# Minibinder design against a Mycobacteriaceae DUF559 domain-containing protein

Target sequence: MHGARWIDPSRPAEIIDTNRRPAPGVHVWEERIEPDEITVVEQMRITTPARTALDLARRHPRAIAVAAIDALVQATELKMADVEVLTDRYRSRHGVRAARAVLELVDGGAQSPKETWLRLLLIDAGFPRPQTQIAIRNEWGWAEAYLDMGWEDIKVAVEYDGDHHRSLRTQYAKDIGRLEILERYGWIVVRVIAEHHPSDIIRRVRDARDRRL

Starting binder: EKDEILAALFQRVKESMREKYEKAKKNGDDDEDDEEIFAILMDIIEDAMKKDFELILEIEEEEEE

Co-folded model of the target and the binder:
């Protein structure tokens, strides 16, 4: 019931409304911060990325928290092992058990919040957890393409398709080249846009996976 | 003055994180919804850092007693 929402036309407003909800435990001013949870940036002491990630997971709804922490991982090269140290340290504190579940969903391979939320939709639908940023490599080991997410063992991928600022000609040329790569390496790719309904996305992914199982 | 220093620091942190995010997203499509969503998420991260910074100051004041 607390799964990620898929994208709809009011998404920025929805994120703002969700962020306005009070986080559980806001009144616990006696929270402790240990020295290894503090770092110095431009001569100012702030929390490390690992402590910031834990606090984001404790204070925000799941879909927002996972997207924010995925972005934090990309921005700071945060290692989730460092966050695990903190969840163990604070395992008996209010909200940390739920935060641990959120943190387990983090994946720094997501290149946008929409990829994060698409990944969560698939997980919540009961599919195996997809890999992110799957490289299609040639015989020389060079990546010819990267797929947003999917299952490499069966060569099924799911991609979010954003297209707002490219010319038709440029987009067409990239699409042709990408299709040739996908066909050459035997991938089925389910392309998703913001307007697609979640149940249709799930059905299409299930159909694609069934063709390869 | 404390507020001015804190705002400048968070702006620098926000800019650093945005530069890394844009670098990682270099091969993606340019989507205006993504830019708005990214900006909101960065504000959420900044707010978390601000609240934690206030806690750090509170702890340091208690230790000086």
């Amino acid at each position: 019931m607390h799964g990620a929402r898929w994208i709809d036309p009011s998404r920025p407003a929805e994120i703002i409304d969700t962020n306005r909800r009070p986080a559980p435990g806001v009144h616990v001013w006696e929270e402790r911060i240990e020295p290894d949870e503090i770092t110095v940036v431009e001569q100012m002491r702030i929390t490390t990325p690992a402590r910031t990630a834990l606090d984001l997971a404790r204070r925000h709804p799941r879909a927002i928290a996972v997207a924010a922490i995925d972005a934090l991982v990309q921005a700071t090269e945060l290692k989730m092992a460092d966050v695990e140290v903190l969840t163990d340290r604070y395992r008996s504190r209010h909200g940390v058990r739920a935060a641990r579940a959120v943190l387990e969903l983090v994946d720094g391979g997501a290149q946008s919040p929409k990829e994060t939320w698409l990944r969560l939709l698939l997980i919540d639908a009961g599919f195996p957890r997809p890999q992110t940023q799957i490289a299609i490599r040639n015989e020389w080991g060079w990546a010819e393409a990267y797929l947003d997410m999917g299952w490499e063992d069966i060569k099924v991928a799911v991609e979010y398709d954003g297209d707002h600022h490219r010319s038709l000609r440029t987009q067409y040329a990239k699409d042709i080249g990408r299709l040739e790569i996908l066909e050459r390496y035997g991938w089925i790719v389910v392309r998703v846009i913001a307007e697609h309904h979640p149940s249709d996305i799930i059905r299409r992914v299930r159909d694609a996976r069934d063709r390869r199982l | 003055e404390k507020d001015e220093i804190l705002a400048a620091l968070f702006q620098r942190v926000k800019e650093s994180m945005r530069e890394k995010y844009e670098k990682a997203k270099k091969n993606g499509d340019d989507d205006e919804d993504d830019e708005e969503i990214f900006a909101i998420l960065m504000d959420i991260i900044e707010d978390a850092m601000k609240k934690d910074f206030e806690l750090i100051l509170e702890i340091e004041e208690e230790e000086e007693e």

All structures and binding outcomes here came from computed predictions, not measurements.

## 1. Lys20Ile, Ile44Leu, Glu60Ala

These mutations were predicted to weaken binding greatly. Lys20, in the binder's first helix, had hydrogen-bonded to the backbone of target Ala75. In the second helix, Ile44 had rested against target His60, and Glu60 had formed a salt bridge with target Arg45. The variant could not be placed reliably, perhaps because the new side chains could make neither polar link.

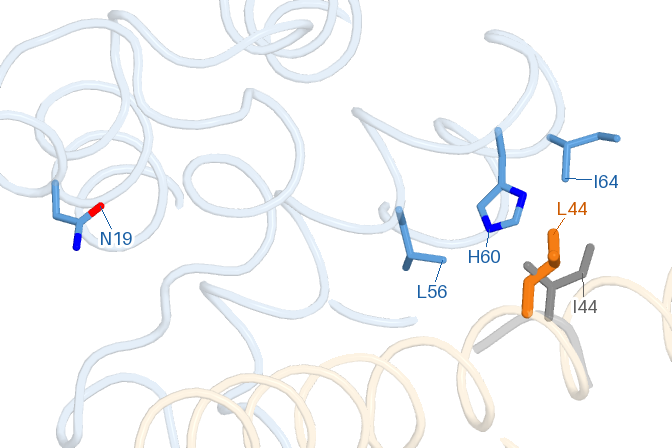
Ile44Leu near target Leu56, His60 and Ile64, with the old side chain gray, the new one orange and target residues blue. The close-ups each come from a single predicted structure, whose polar contacts are dashed; only those that persist from model to model count as bonds in the text.

## 2. Leu6Ala, Glu36Ser, Met49Arg

This variant ranked far worse. The old side chains had only grazed the target: Leu6 at Met44, Glu36 at Pro12, and Met49 at Ile46 and Thr52. Such light contacts did not explain the drop, and no dependable complex emerged.

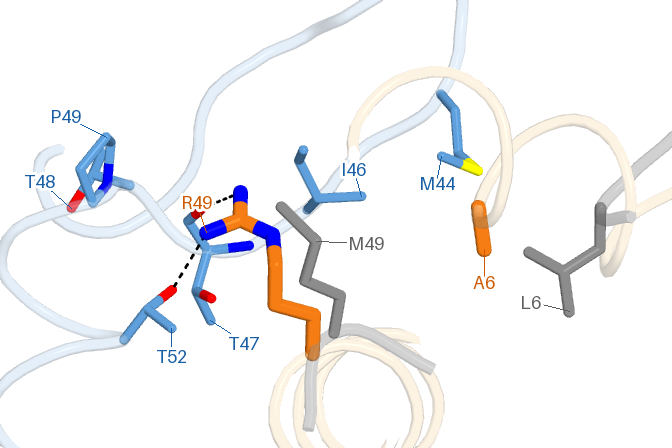
Met49Arg and Leu6Ala near target Met44, Ile46 and Thr52.

## 3. Ala24Tyr, Ile37Val, Leu55Phe

Predicted affinity decreased. Binder Ala24 had brushed target Gln74 and Gln111, Ile37 had lain against target Ile15, Pro113 and Trp117, and Leu55 against target Glu31 and Ile33. Valine may have reached too little surface, or the new rings may have crowded the interface; the variant's placement was too uncertain to tell.

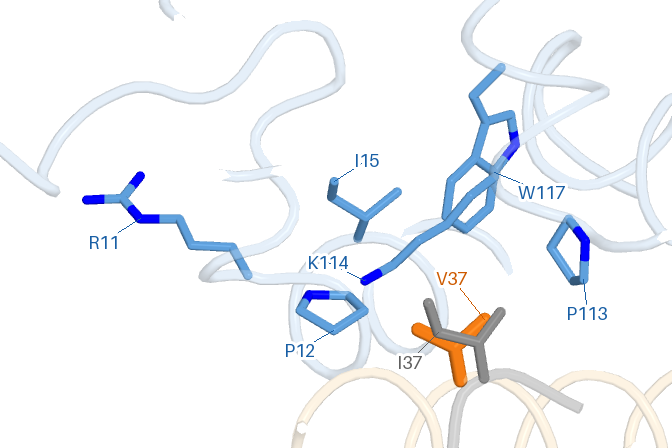
Ile37Val near target Ile15, Pro113 and Trp117.

## 4. Leu41Lys

This mutation alone was expected to give a much weaker binder. Leu41, in the second helix, had covered target Ala67, Ala68 and Pro113. That nonpolar patch offers nothing to compensate a buried charge, which probably explains why the variant found no convincing fit.

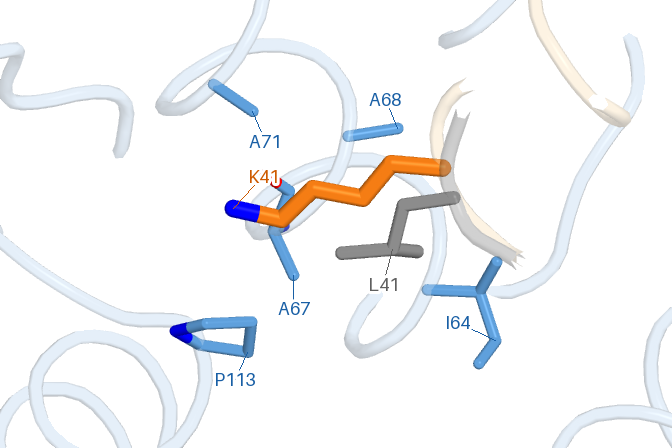
Leu41Lys, overlaid on the earlier pose, near target Ala67, Ala68 and Pro113.

## 5. Asp30Ser, Asp31Trp, Leu55Met

The combination ranked worse. In the binder's connecting loop, Asp30 had no lasting target contact, but Asp31 had paired with target Lys114. Tryptophan could not keep that salt bridge, and methionine may have fitted target Glu31 and Ile33 less well than leucine. The pose was unreliable and the cause unresolved.

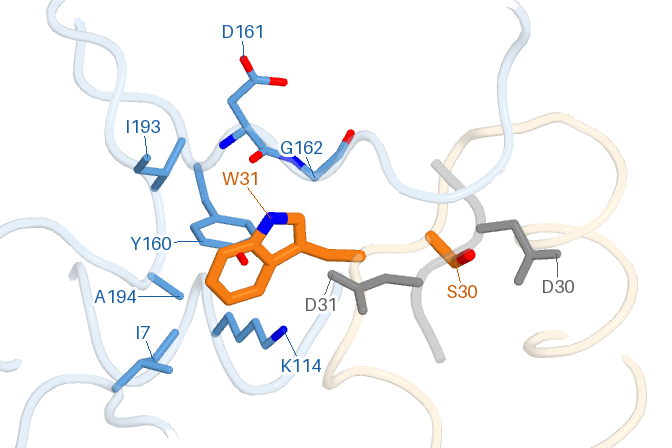
Asp31Trp and Asp30Ser, overlaid on the earlier pose, near target Lys114, Tyr160 and Asp161.

## 6. Lys20Glu

Reversing this charge was predicted to weaken binding, and left no trustworthy pose. Lysine can donate a hydrogen bond to the backbone carbonyl of target Ala75. Neither glutamate nor the isoleucine of step 1 can, suggesting that a donor mattered here.

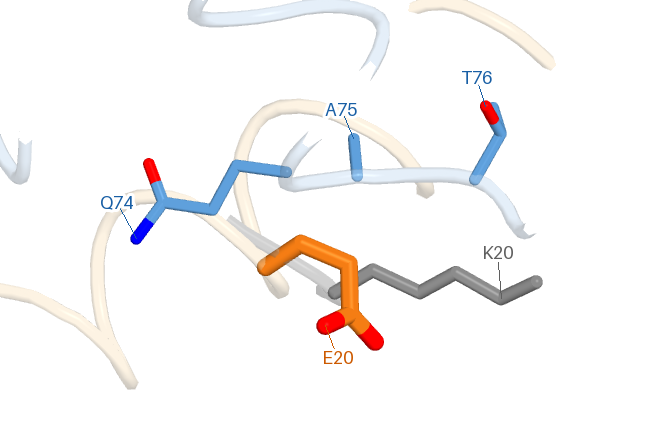
Lys20Glu near target Gln74, Ala75 and Thr76.

## 7. Leu41Arg

Predicted affinity fell sharply, and the binder's position became uncertain. Like lysine, arginine probably brought a long, charged side chain to where leucine had suited target Ala67, Ala68 and Pro113.

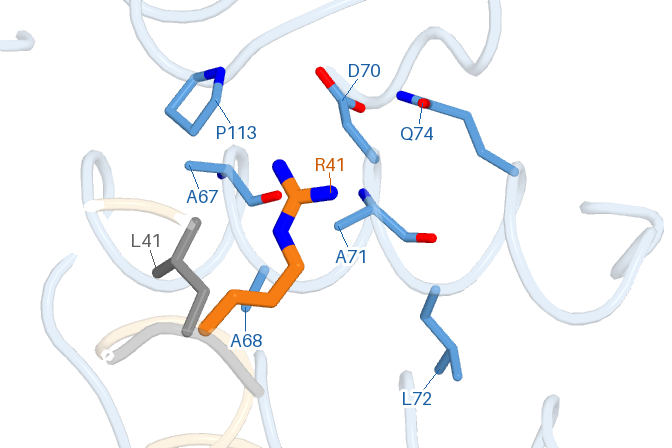
Leu41Arg, overlaid on the earlier pose, near target Ala67, Ala68 and Pro113.

## 8. Tyr21Leu, Asp31Trp, Glu32Lys

This variant was expected to be a weaker binder, and no reliable complex was obtained. Binder Tyr21 had hydrogen-bonded to the backbone of target Gln111, which leucine's side chain cannot do, while Glu32 had no regular partner. As in step 5, Asp31Trp removed the charge that paired with target Lys114, but it was never tested alone.

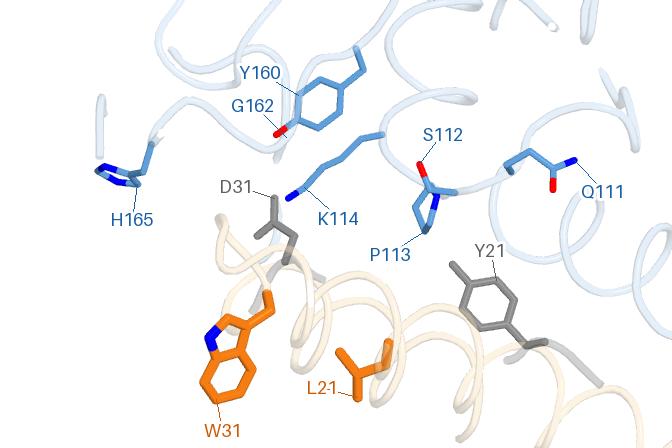
Asp31Trp and Tyr21Leu near target Gln111, Pro113 and Lys114.

## 9. Ala48Gln

Ala48Gln was predicted to strengthen binding and entered the working design. From the second helix, alanine had reached only target Leu56. Glutamine kept that contact, extended to target Asp55 and hydrogen-bonded to target His60. A longer, neutral polar side chain apparently suited this mixed surface, even though binder Asp34 lost its salt bridge with target Lys114.

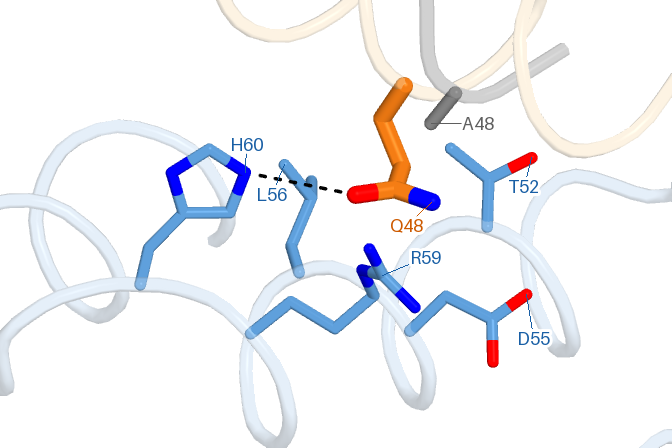
Ala48Gln near target Asp55, Leu56 and His60.

## 10. Ile5Ala, Ile37Phe, Ile56Leu

The variant ranked better, and all three mutations were carried forward. Ala5 gave up isoleucine's contact with target Met44. Phe37 stayed on target Pro113 and Lys114, where its ring may have offered a broader surface. Binder Leu56 kept target Ile38 and Arg45 and exchanged Ile46 for Ile33. Binder Lys20 also gained a salt bridge with target Glu77. No single mutation could be credited.

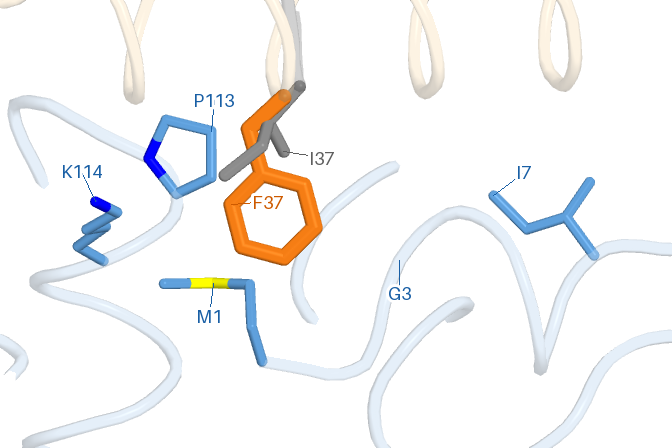
Ile37Phe near target Pro113 and Lys114.

## 11. Lys26Phe

Predicted affinity decreased with this loop mutation. Lys26 had touched target Tyr146 and made a backbone hydrogen bond to target Gln111, whereas phenylalanine held no persistent contact. The bridge from binder Lys20 to target Glu77 also disappeared, so the ring may have disturbed the loop's surroundings.

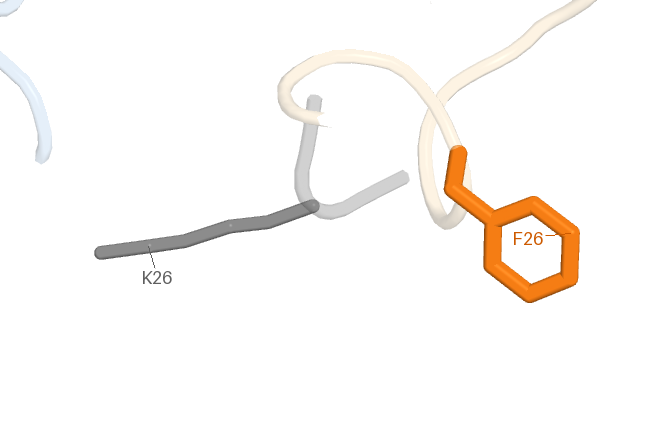
Lys26Phe, with the old binder overlaid on the new pose and no target residue close enough to draw.

## 12. Asp29Thr

This mutation ranked about the same and was not kept. Neither side chain engaged the target consistently from this loop position, which may explain the tolerance.

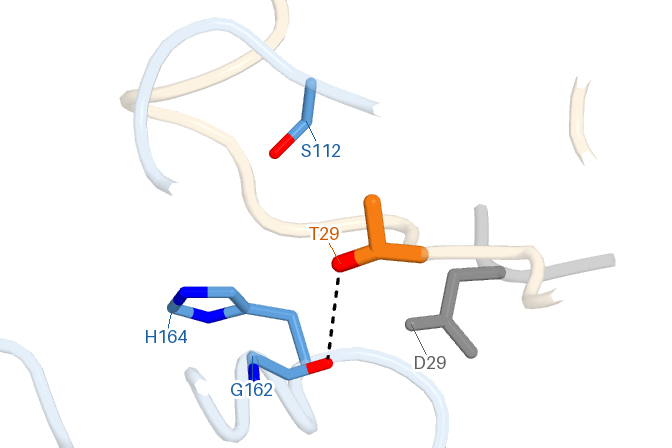
Asp29Thr near target Ser112, Gly162 and His164.

## 13. Leu9Ala, Arg12Lys, Glu58Lys

This variant was expected to be a stronger binder and became the working design. In the first helix, Ala9 retained only target Val41 of leucine's contacts with Val41, Glu42 and Met44. Lys12 preserved the salt bridge with target Glu42 and also lay against it. Binder position 58 had no stable contact before or after.

The pose shifted: binder Ser16 hydrogen-bonded to the backbone of target Ala75 and Tyr21 met target Ser112, while Lys20 left target Ala75 and Glu77. The smaller side chains may have let the helix resettle, though their effects were not separated.

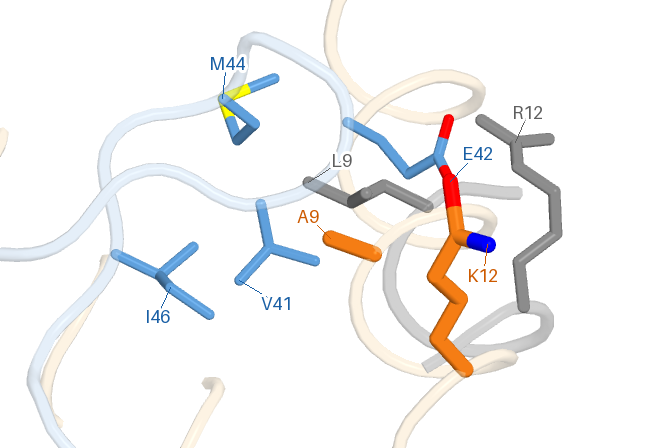
Leu9Ala and Arg12Lys near target Val41, Glu42 and Met44.

## 14. Lys23Arg, Asp30Ala, Phe53Ala

Together these were predicted to weaken binding. Binder positions 23 and 30 made little or no contact in either form. Phe53, in the second helix, had spanned target Met44, Arg45 and Ile46, but alanine only skimmed Ile46. That lost surface was a plausible cause, although binder Tyr21 and Ala24 also lost contacts with target residues 111–113.

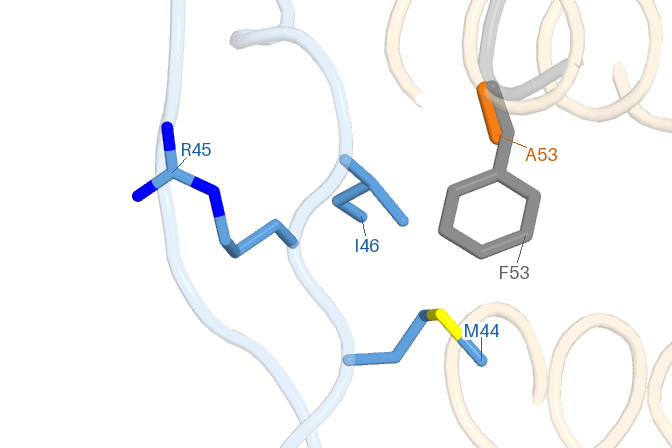
Phe53Ala near target Met44, Arg45 and Ile46.

## 15. Gly28Thr, Leu41Gly, Leu55Arg

This set ranked far worse. Thr28 lost glycine's faint contact with target Gln171, and Gly41 no longer covered target Ala67, Ala68 and Pro113. Binder Arg55 formed salt bridges with target Glu31 and Asp55 but approached the like charges of target Arg51 and Arg59. The pose moved, breaking the polar links of binder Lys12 and Ser16. Losing Leu41 probably contributed, given steps 4 and 7.

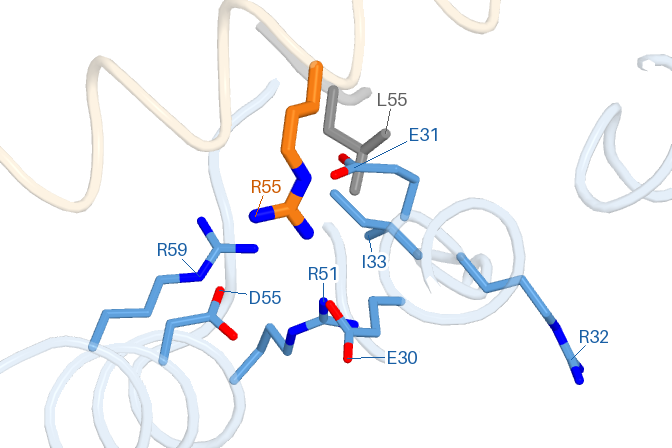
Leu55Arg near target Glu31, Arg51, Asp55 and Arg59.

## Final design

The best design came from step 13 and carried Ile5Ala, Leu9Ala, Arg12Lys, Ile37Phe, Ala48Gln, Ile56Leu and Glu58Lys. It ranked far better than the start, with a confidently predicted interface.

Final binder: EKDEALAAAFQKVKESMREKYEKAKKNGDDDEDDEEFFAILMDIIEDQMKKDFELLLKIEEEEEE

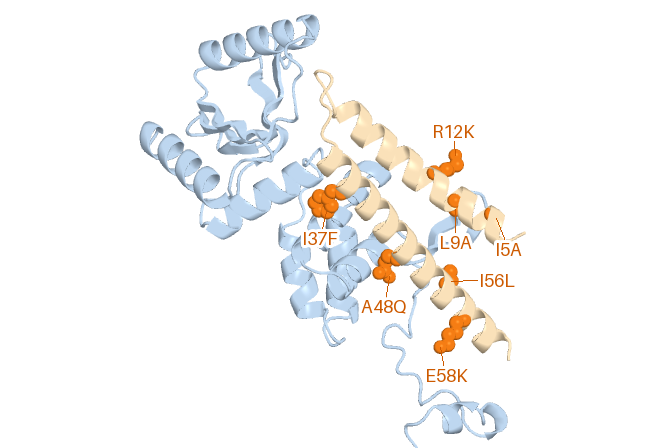
The final complex, with the target pale blue, the binder pale orange and mutated side chains as orange spheres.

## What the target wants

The predictions favored a largely nonpolar face on the binder's second helix. The clearest case was Leu41 on target Ala67, Ala68 and Pro113. Around it, Phe37 and Phe38 met target Pro113, Ile45 met target Ala68 and Leu72, and Phe53 covered target residues 44–46. Binder Leu55, Leu56 and Ile59 gathered around target Ile33.

At binder position 48, the predictions preferred glutamine to alanine beside target Asp55 and Leu56, although its hydrogen bond to target His60 did not persist. Other favored polar features were a positive residue at binder position 12 for target Glu42, a donor such as Ser16 or Lys20 for the target's Ala75 backbone, and Glu60 for target Arg45.

The predictions argued most clearly against lysine or arginine at binder position 41, glutamate at 20 and phenylalanine at 26. Tryptophan at 31, alanine at 53 and replacements for Leu55 were also disfavored, but only in combination with other mutations.